# Changing a nanobody against a phage head-tail adaptor

The target is a phage head-tail adaptor from Paracoccaceae.

Target sequence: MIKADFYKPTITKGDYQEDILSWAHQFSSGVKTKTVTFKDILAAQQSVSDVSLLVYCRKNPNTMAIESNWQVELAGDRYEVNGIDANPSNRAEIILYCERVTP

Starting nanobody, numbered sequentially along the chain: QVQLQESGGGLVQAGGSLRLSCAASGSGFHLYAFGWYRQAPGKQRELVAVIRSRRTNYADSVKGRFTISRDNAKNTVYLQMDSLRPEDTAVYYCNALFRYSPDLNYWGQGTQVTVSS

A model of the two together, with the target as the first chain:
């Protein structure tokens, strides 16, 4: 289990009424992860090195609120939630399909 | 799962341009990486370009001439091919790979591109 921190994208108004994207911390949870890299997947597609991450969370009211485009921070890296499998074969879990946010 | 349909192939003179389209049907378009491959007669299929989210990579032979892009609203992937050469003649295939499991990938039926000198 790794501690993960979950962030929701929030639009607020600045002093000049411009839109400002901010990331609002919602909750922390213990998660399990599995890394998938294109180098391992794509021997014939050798040019791609981005990191895709599966994040396994317990199903509860906090994790059920997660949506696509939220971000999760774990192990010093930040990931965007690209998709959610809320009904995997292990019914006590939710699977998040994540991709590392590049600087 | 995804079904792929390529279009936009044809005959073009060297130096010309073509734009290939790959329409994807099914759910979860944004969860796939897409690639264009090509196969000339008597040769092995080779990767031309790949796109994840917004990151792209190209075979050295096409860098600067080809551009891969995706339109998530239309569930379509494009290959813009400029400065075409006779050696670009091949059947071009669209490939969709589920980014979270290497065993889940899908191919289109291919579209012919012929570049005359």
């Amino acid at each position: 289990m790794i501690k993960a921190d979950f962030y929701k994208p929030t639009i607020t108004k600045g002093d000049y009424q411009e839109d400002i994207l901010s990331w609002a911390h919602q909750f922390s949870s213990g998660v399990k992860t599995k890394t998938v890299t294109f180098k391992d997947i794509l021997a014939a597609q050798q040019s791609v090195s981005d990191v895709s991450l599966l994040v396994y969370c317990r199903k509860n009211p906090n994790t059920m609120a997660i949506e696509s485009n939220w971000q999760v921070e774990l192990a010093g890296d930040r990931y965007e939630v690209n998709g959610i499998d809320a009904n995997p074969s292990n019914r006590a879990e939710i699977i998040l399909y994540c991709e590392r946010v590049t600087p | 799962q995804v079904q792929l349909q390529e279009s936009g192939g044809g005959l073009v003179q060297a130096g010309g341009s073509l734009r290939l389209s790959c329409a994807a049907s099914g759910s979860g378009f944004h969860l796939y990486a897409f690639g264009w491959y090509r196969q000339a007669p008597g040769k092995q299929r080779e990767l031309v370009a790949v796109i994840r989210s917004r990151r792209t990579n190209y075979a050295d032979s096409v860098k600067g001439r080809f551009t891969i892009s995706r339109d998530n609203a239309k569930n379509t992937v494009y290959l813009q091919m400029d400065s075409l050469r006779p050696e670009d003649t091949a059947v071009y295939y669209c490939n969709a790979l589920f980014r979270y499991s290497p065993d889940l990938n899908y191919w289109g039926q291919g579209t012919q591109v012929t570049v005359s000198s």

All structures and outcomes here are computed predictions about the interface, not measurements.

## p.His30Asn + p.Asn57Phe

Q: Would p.His30Asn + p.Asn57Phe hurt how this binder is predicted to stick?

A: No, it should help, actually. In the binder's CDR1, Asn30 keeps histidine's hydrogen bond to the backbone of target Asn82. In CDR2, Phe57 rests against target helix residue Ala44, where asparagine had no lasting contact, and binder Pro102 now meets target Phe38. Added nonpolar contact may explain the gain, though neither change is isolated. This variant becomes the parent sequence.

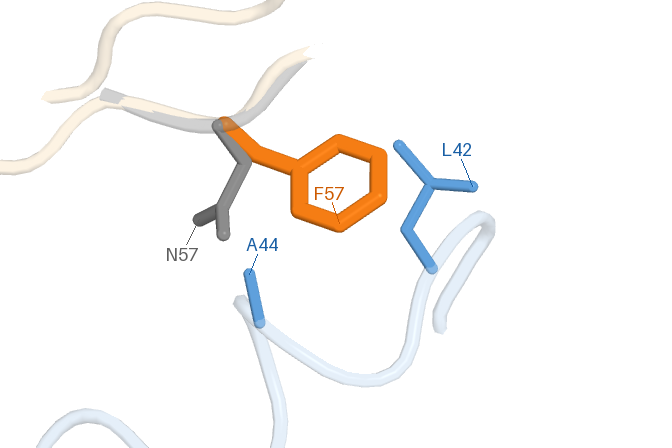
p.Asn57Phe near target Leu42 and Ala44, with the old side chain overlaid in gray, the new in orange and the target in blue. Only one of the repeated predictions is pictured each time, with dashes for its possible hydrogen bonds; the text counts only contacts that most of the models share.

## p.Tyr100Gly + p.Ser101Phe

Q: Is p.Tyr100Gly + p.Ser101Phe a poorer predicted binder than the parent sequence?

A: Yes, it is predicted to be far poorer. In CDR3, binder Tyr100 lies against target strand residues Ser52, Leu54, Tyr97 and Cys98 and hydrogen-bonds to target Asn82, while binder Ser101 grazes target Val36 and Phe38. The variant cannot be placed reliably. Glycine presumably leaves a gap that a neighbouring phenylalanine cannot fill.

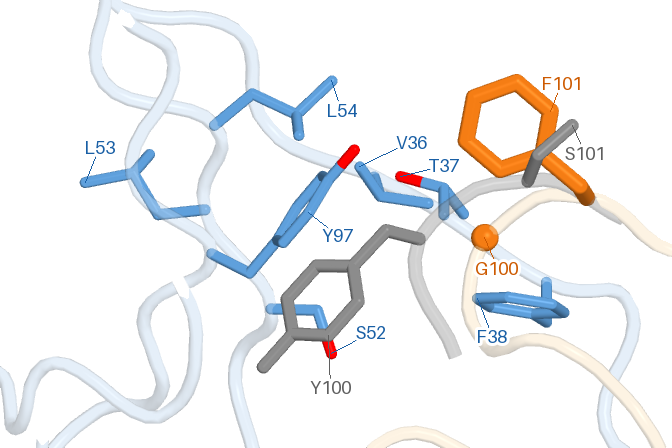
p.Tyr100Gly + p.Ser101Phe overlaid on the parent pose, near target Phe38, Leu54 and Tyr97.

## p.Tyr100Met + p.Pro102Met

Q: Could p.Tyr100Met + p.Pro102Met cost the binder some of its modelled grip?

A: Yes, the modelled grip loosens greatly, and no trustworthy pose emerges. Methionine is nonpolar but flexible, so it may poorly replace either tyrosine's flat ring on the target strands or the rigid proline against target Phe38.

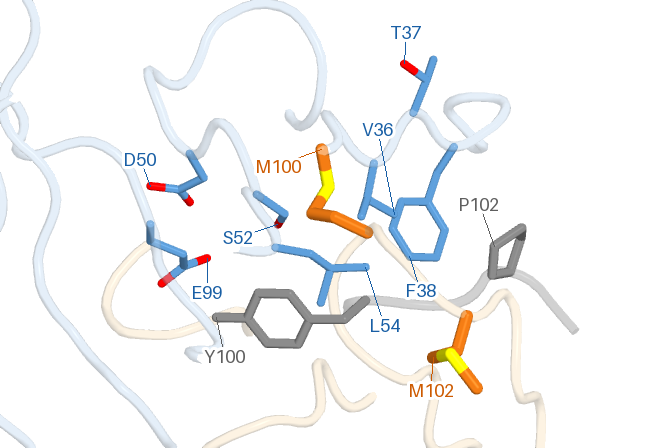
p.Tyr100Met + p.Pro102Met overlaid on the parent pose, near target Phe38, Ser52 and Leu54.

## p.Leu31Trp + p.Arg99Asn

Q: If p.Leu31Trp + p.Arg99Asn were made, would we expect it to lose grip?

A: Yes, its predicted grip would loosen sharply. Binder Leu31 sits against target Asn82 and Tyr97, and binder Arg99 forms a salt bridge with target Glu99. The new pose is uncertain, but tryptophan may crowd leucine's site, and neutral asparagine cannot keep the charge pair.

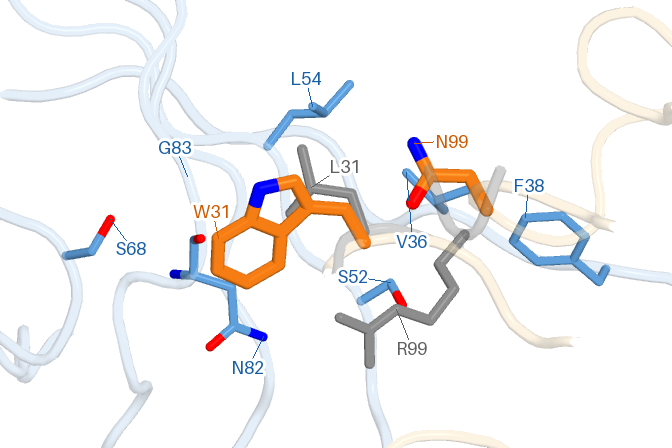
p.Leu31Trp + p.Arg99Asn overlaid on the parent pose, near target Phe38, Asn82 and Gly83.

## p.Leu97Tyr + p.Phe98Leu

Q: Would p.Leu97Tyr + p.Phe98Leu hurt predicted binding?

A: Yes, it's predicted to hurt badly. In CDR3, binder Leu97 touches target Phe38, and binder Phe98 leans on target Tyr97. Enlarging one side chain and shrinking the other may spoil the fit, though there is no dependable pose to check.

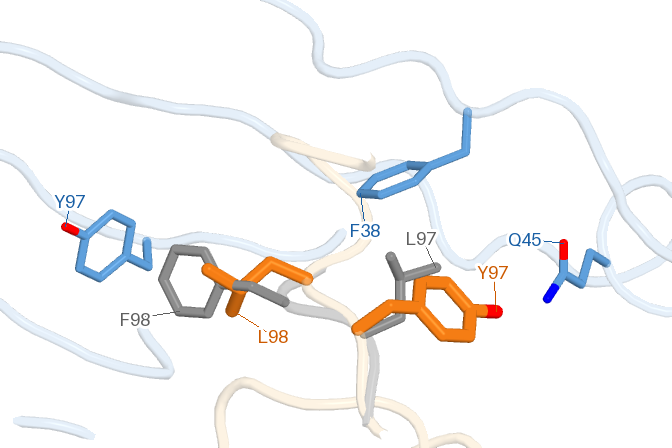
p.Leu97Tyr + p.Phe98Leu overlaid on the parent pose, near target Phe38, Gln45 and Tyr97.

## p.Ser53Asn + p.Tyr100Ile

Q: Is p.Ser53Asn + p.Tyr100Ile a poorer modelled binder than the parent sequence?

A: Yes, a much poorer one in the model, with its placement unresolved. Binder Ser53 hydrogen-bonds to target Glu99, a geometry that longer asparagine may disturb. Branched isoleucine may also cover the target strands less well than tyrosine.

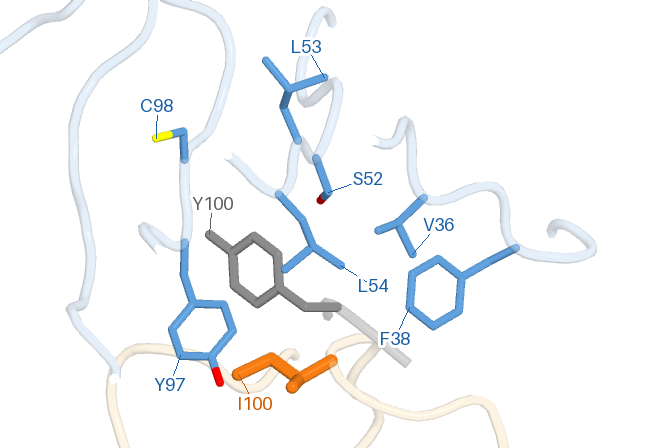
p.Tyr100Ile overlaid on the parent pose, near target Ser52, Leu54 and Tyr97.

## p.Tyr100Pro + p.Pro102Thr

Q: Could p.Tyr100Pro + p.Pro102Thr cost the binder some predicted grip?

A: Yes, the predicted grip weakens greatly, leaving no credible pose. The binder gives up both the ring on the target strands and the proline against target Phe38. Since proline restricts the backbone, moving it may also reshape CDR3.

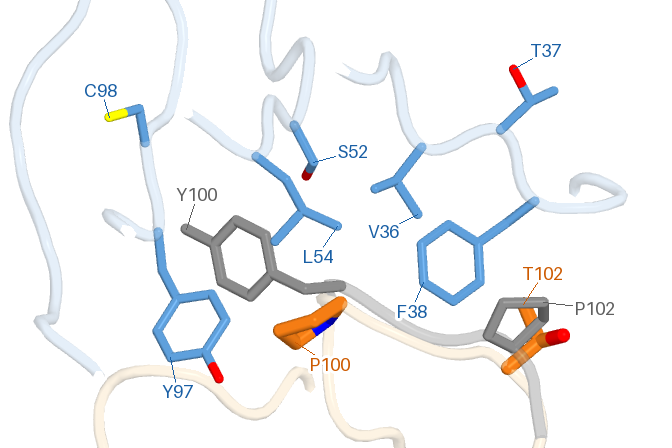
p.Tyr100Pro + p.Pro102Thr overlaid on the parent pose, near target Phe38, Leu54 and Tyr97.

## p.Arg52Gly

Q: If p.Arg52Gly were made, would we expect it to lose grip?

A: No, its grip is expected to tighten. Binder Arg52 lies against target Asp50, whereas glycine makes no stable contact. However, binder Arg54 now forms salt bridges with target Asp50 and Glu99. Removing one bulky positive side chain plausibly lets another reach this acidic patch. This variant becomes the parent sequence.

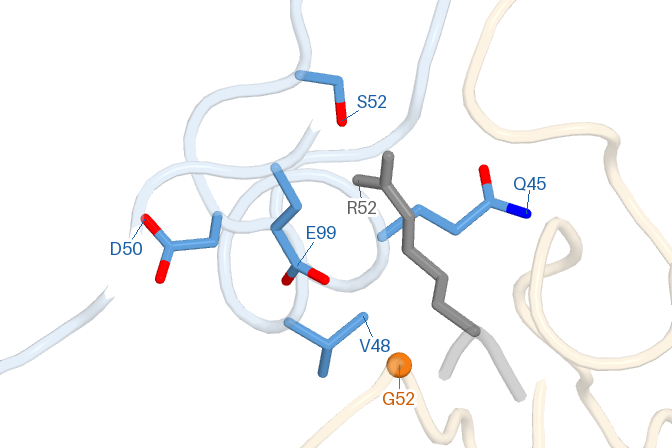
p.Arg52Gly near target Val48, Asp50 and Glu99.

## p.Pro102Glu

Q: Would p.Pro102Glu hurt how the binder sticks in the model?

A: Yes, it's predicted to hurt. Glutamate still touches target Phe38, binder Ala33 and Asn95 gain hydrogen bonds to target Gln45, and binder Leu97 meets target Leu42. But binder Arg54 loses its bridge to target Glu99. That loss, or replacing rigid proline with a charge beside an aromatic ring, may outweigh the additions.

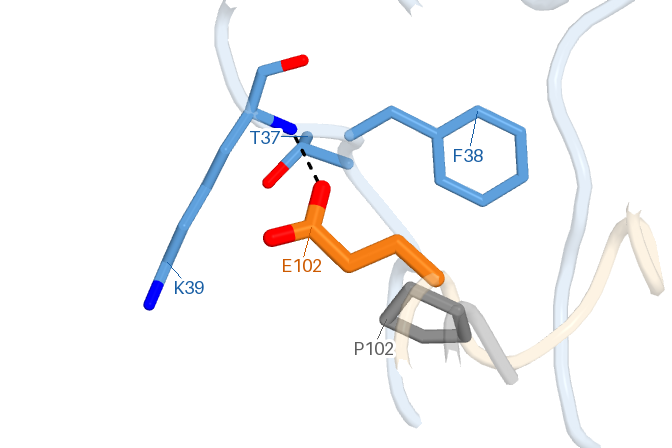
p.Pro102Glu near target Thr37, Phe38 and Lys39.

## p.Asn30His + p.Arg54Lys

Q: Is p.Asn30His + p.Arg54Lys a poorer predicted binder than the parent sequence?

A: No, it is predicted to be about equivalent. Binder His30 keeps the bond to target Asn82's backbone. Binder Lys54 bridges to target Asp50 but not Glu99, and adds a backbone-to-backbone hydrogen bond with target Val48. Binder Ala33 and Tyr37 gain bonds to target Gln45 and Ile41, respectively. These trades seem to cancel, and neither change is kept.

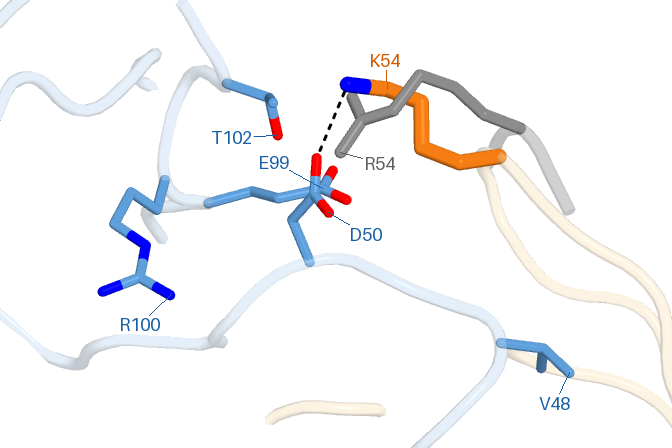
p.Arg54Lys near target Val48, Asp50 and Glu99.

## p.Asn30Gln + p.Tyr100Asn

Q: Could p.Asn30Gln + p.Tyr100Asn cost the binder some computed grip?

A: Yes, the computed grip falls steeply, and the pose is unclear. In this parent sequence, Tyr100 covers the target strands and bonds to the backbone of target Cys98. Asparagine is probably too small to do both, while glutamine's extra length may disturb the bond to target Asn82.

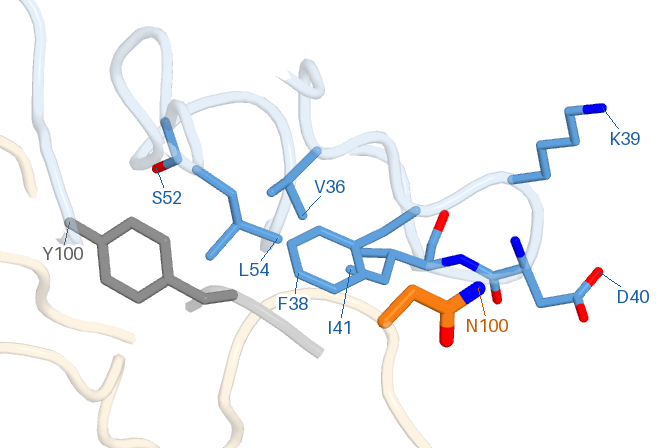
p.Tyr100Asn overlaid on the parent pose, near target Phe38, Ser52 and Leu54.

## p.Arg54Lys

Q: If p.Arg54Lys alone were made, would we expect it to lose grip?

A: No, its predicted grip stays about the same. Lysine again keeps the bridge to target Asp50 and trades the one to target Glu99 for a backbone bond with target Val48. Binder Ala33 and Tyr37 again reach target Gln45 and Ile41. Either positive side chain seems to serve, and the parent sequence stands.

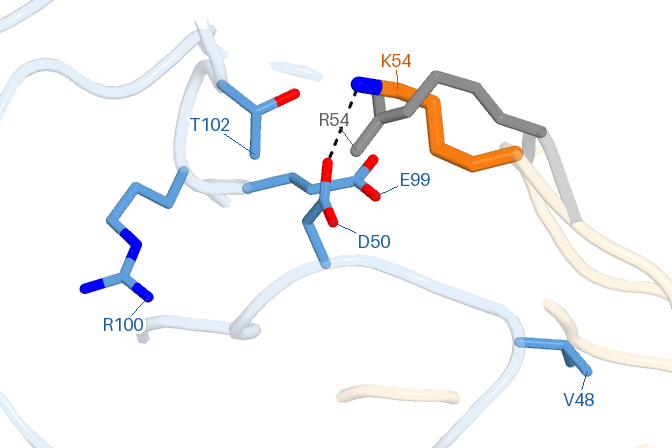
p.Arg54Lys beside target Val48, Asp50 and Glu99.

## p.Phe57Val + p.Arg99Tyr

Q: Would p.Phe57Val + p.Arg99Tyr hurt predicted binding?

A: Yes, it's predicted to hurt severely, with no reliable pose. Binder Phe57 now only brushes target Ala44, Ser47 and Val48, whereas binder Arg99 pairs with target Glu99. Losing that charge is the likelier cause, although the two changes are not separated.

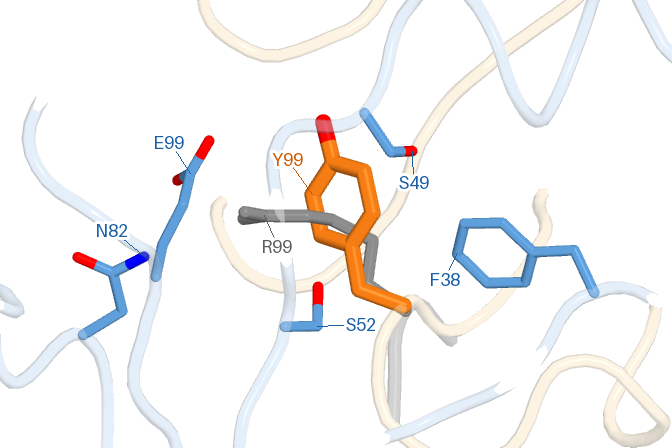
p.Arg99Tyr near target Ser49, Ser52 and Glu99.

## p.Thr56Leu

Q: Is p.Thr56Leu a poorer modelled binder than the parent sequence?

A: Yes, it is modelled as poorer. Both side chains at this CDR2 position merely skim target Val48, and binder Ala33 and Tyr37 gain contacts with target Gln45. The contacts do not explain the decline.

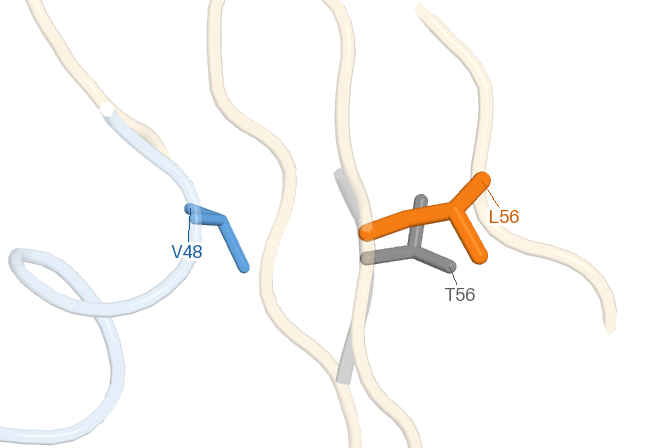
p.Thr56Leu near target Val48.

## p.Leu97Gly + p.Tyr100Asp

Q: Could p.Leu97Gly + p.Tyr100Asp cost the binder some predicted grip?

A: Yes, the predicted grip loosens greatly, and no convincing pose remains. Glycine removes the leucine side chain now resting on target Ile41. Aspartate is short and charged, probably a poor match for the surface around target Leu54 and Tyr97.

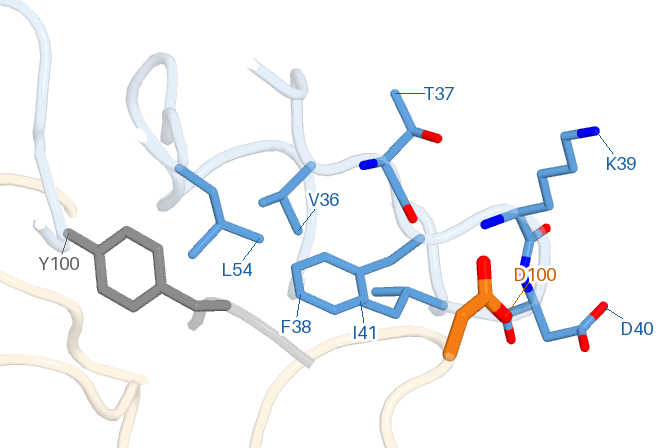
p.Tyr100Asp overlaid on the parent pose, near target Phe38, Ile41 and Leu54.

## p.Gly35Thr + p.Arg54Lys

Q: If p.Gly35Thr + p.Arg54Lys were made, would we expect it to lose grip?

A: No, its predicted grip would tighten greatly. Binder Thr35 hydrogen-bonds to target helix residue Gln45, where glycine made no lasting contact. Binder Lys54 rests against target Asp50 and Glu99 in place of arginine's salt bridges, pairs with target Glu80 and bonds backbone to backbone with target Val48. Binder Val50 meets target Ala44, and binder Ser53's backbone bonds to target Val48 and Ser49.

Since p.Arg54Lys alone makes little difference, adding threonine appears decisive, though it may depend on the lysine. Other variants reach target Gln45 without benefit, so closer seating of CDR2 may matter as much as that bond. Both changes are kept.

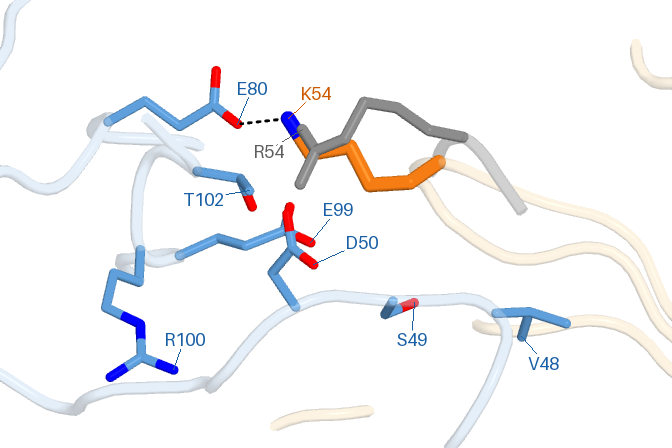
p.Arg54Lys near target Val48, Asp50, Glu80 and Glu99.

## What this target wants

The best design carries p.His30Asn + p.Gly35Thr + p.Arg52Gly + p.Arg54Lys + p.Asn57Phe. Its interface is confidently modelled, and it is predicted to bind far better than the starting nanobody.

Final sequence: QVQLQESGGGLVQAGGSLRLSCAASGSGFNLYAFTWYRQAPGKQRELVAVIGSKRTFYADSVKGRFTISRDNAKNTVYLQMDSLRPEDTAVYYCNALFRYSPDLNYWGQGTQVTVSS

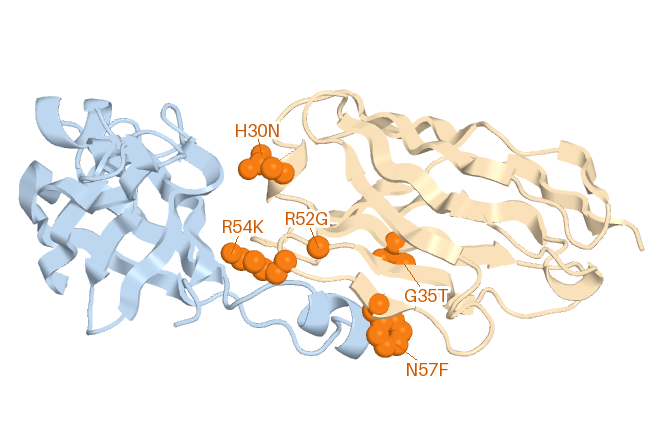
The whole final complex, with the target pale blue, the binder pale orange and changed side chains as orange spheres.

In CDR3, the predictions favor keeping aromatic Tyr100 on the target strands, Phe98 against target Tyr97, positive Arg99 beside target Glu99, and Pro102 against target Val36, Phe38 and Ile41. Every variant replacing binder Tyr100 or Arg99 fares far worse, although each includes a second change.

In CDR1 and CDR2, they favor a small hydrogen-bonding threonine at binder position 35, glycine's spare room at 52, and a positive side chain at 54 facing the target's acidic patch. Binder Ser53 and Arg55 hydrogen-bond around target Val48 and Ser49, nonpolar binder Val50 and Phe57 meet the target helix, and binder Asn30 and Leu31 contact target Asn82.

The predictions disfavor glutamate at binder position 102, leucine at 56, and paired changes that strip CDR3 of its aromatic side chains or its arginine. Extra contacts alone do not ensure better predicted binding, and removing a side chain can improve it.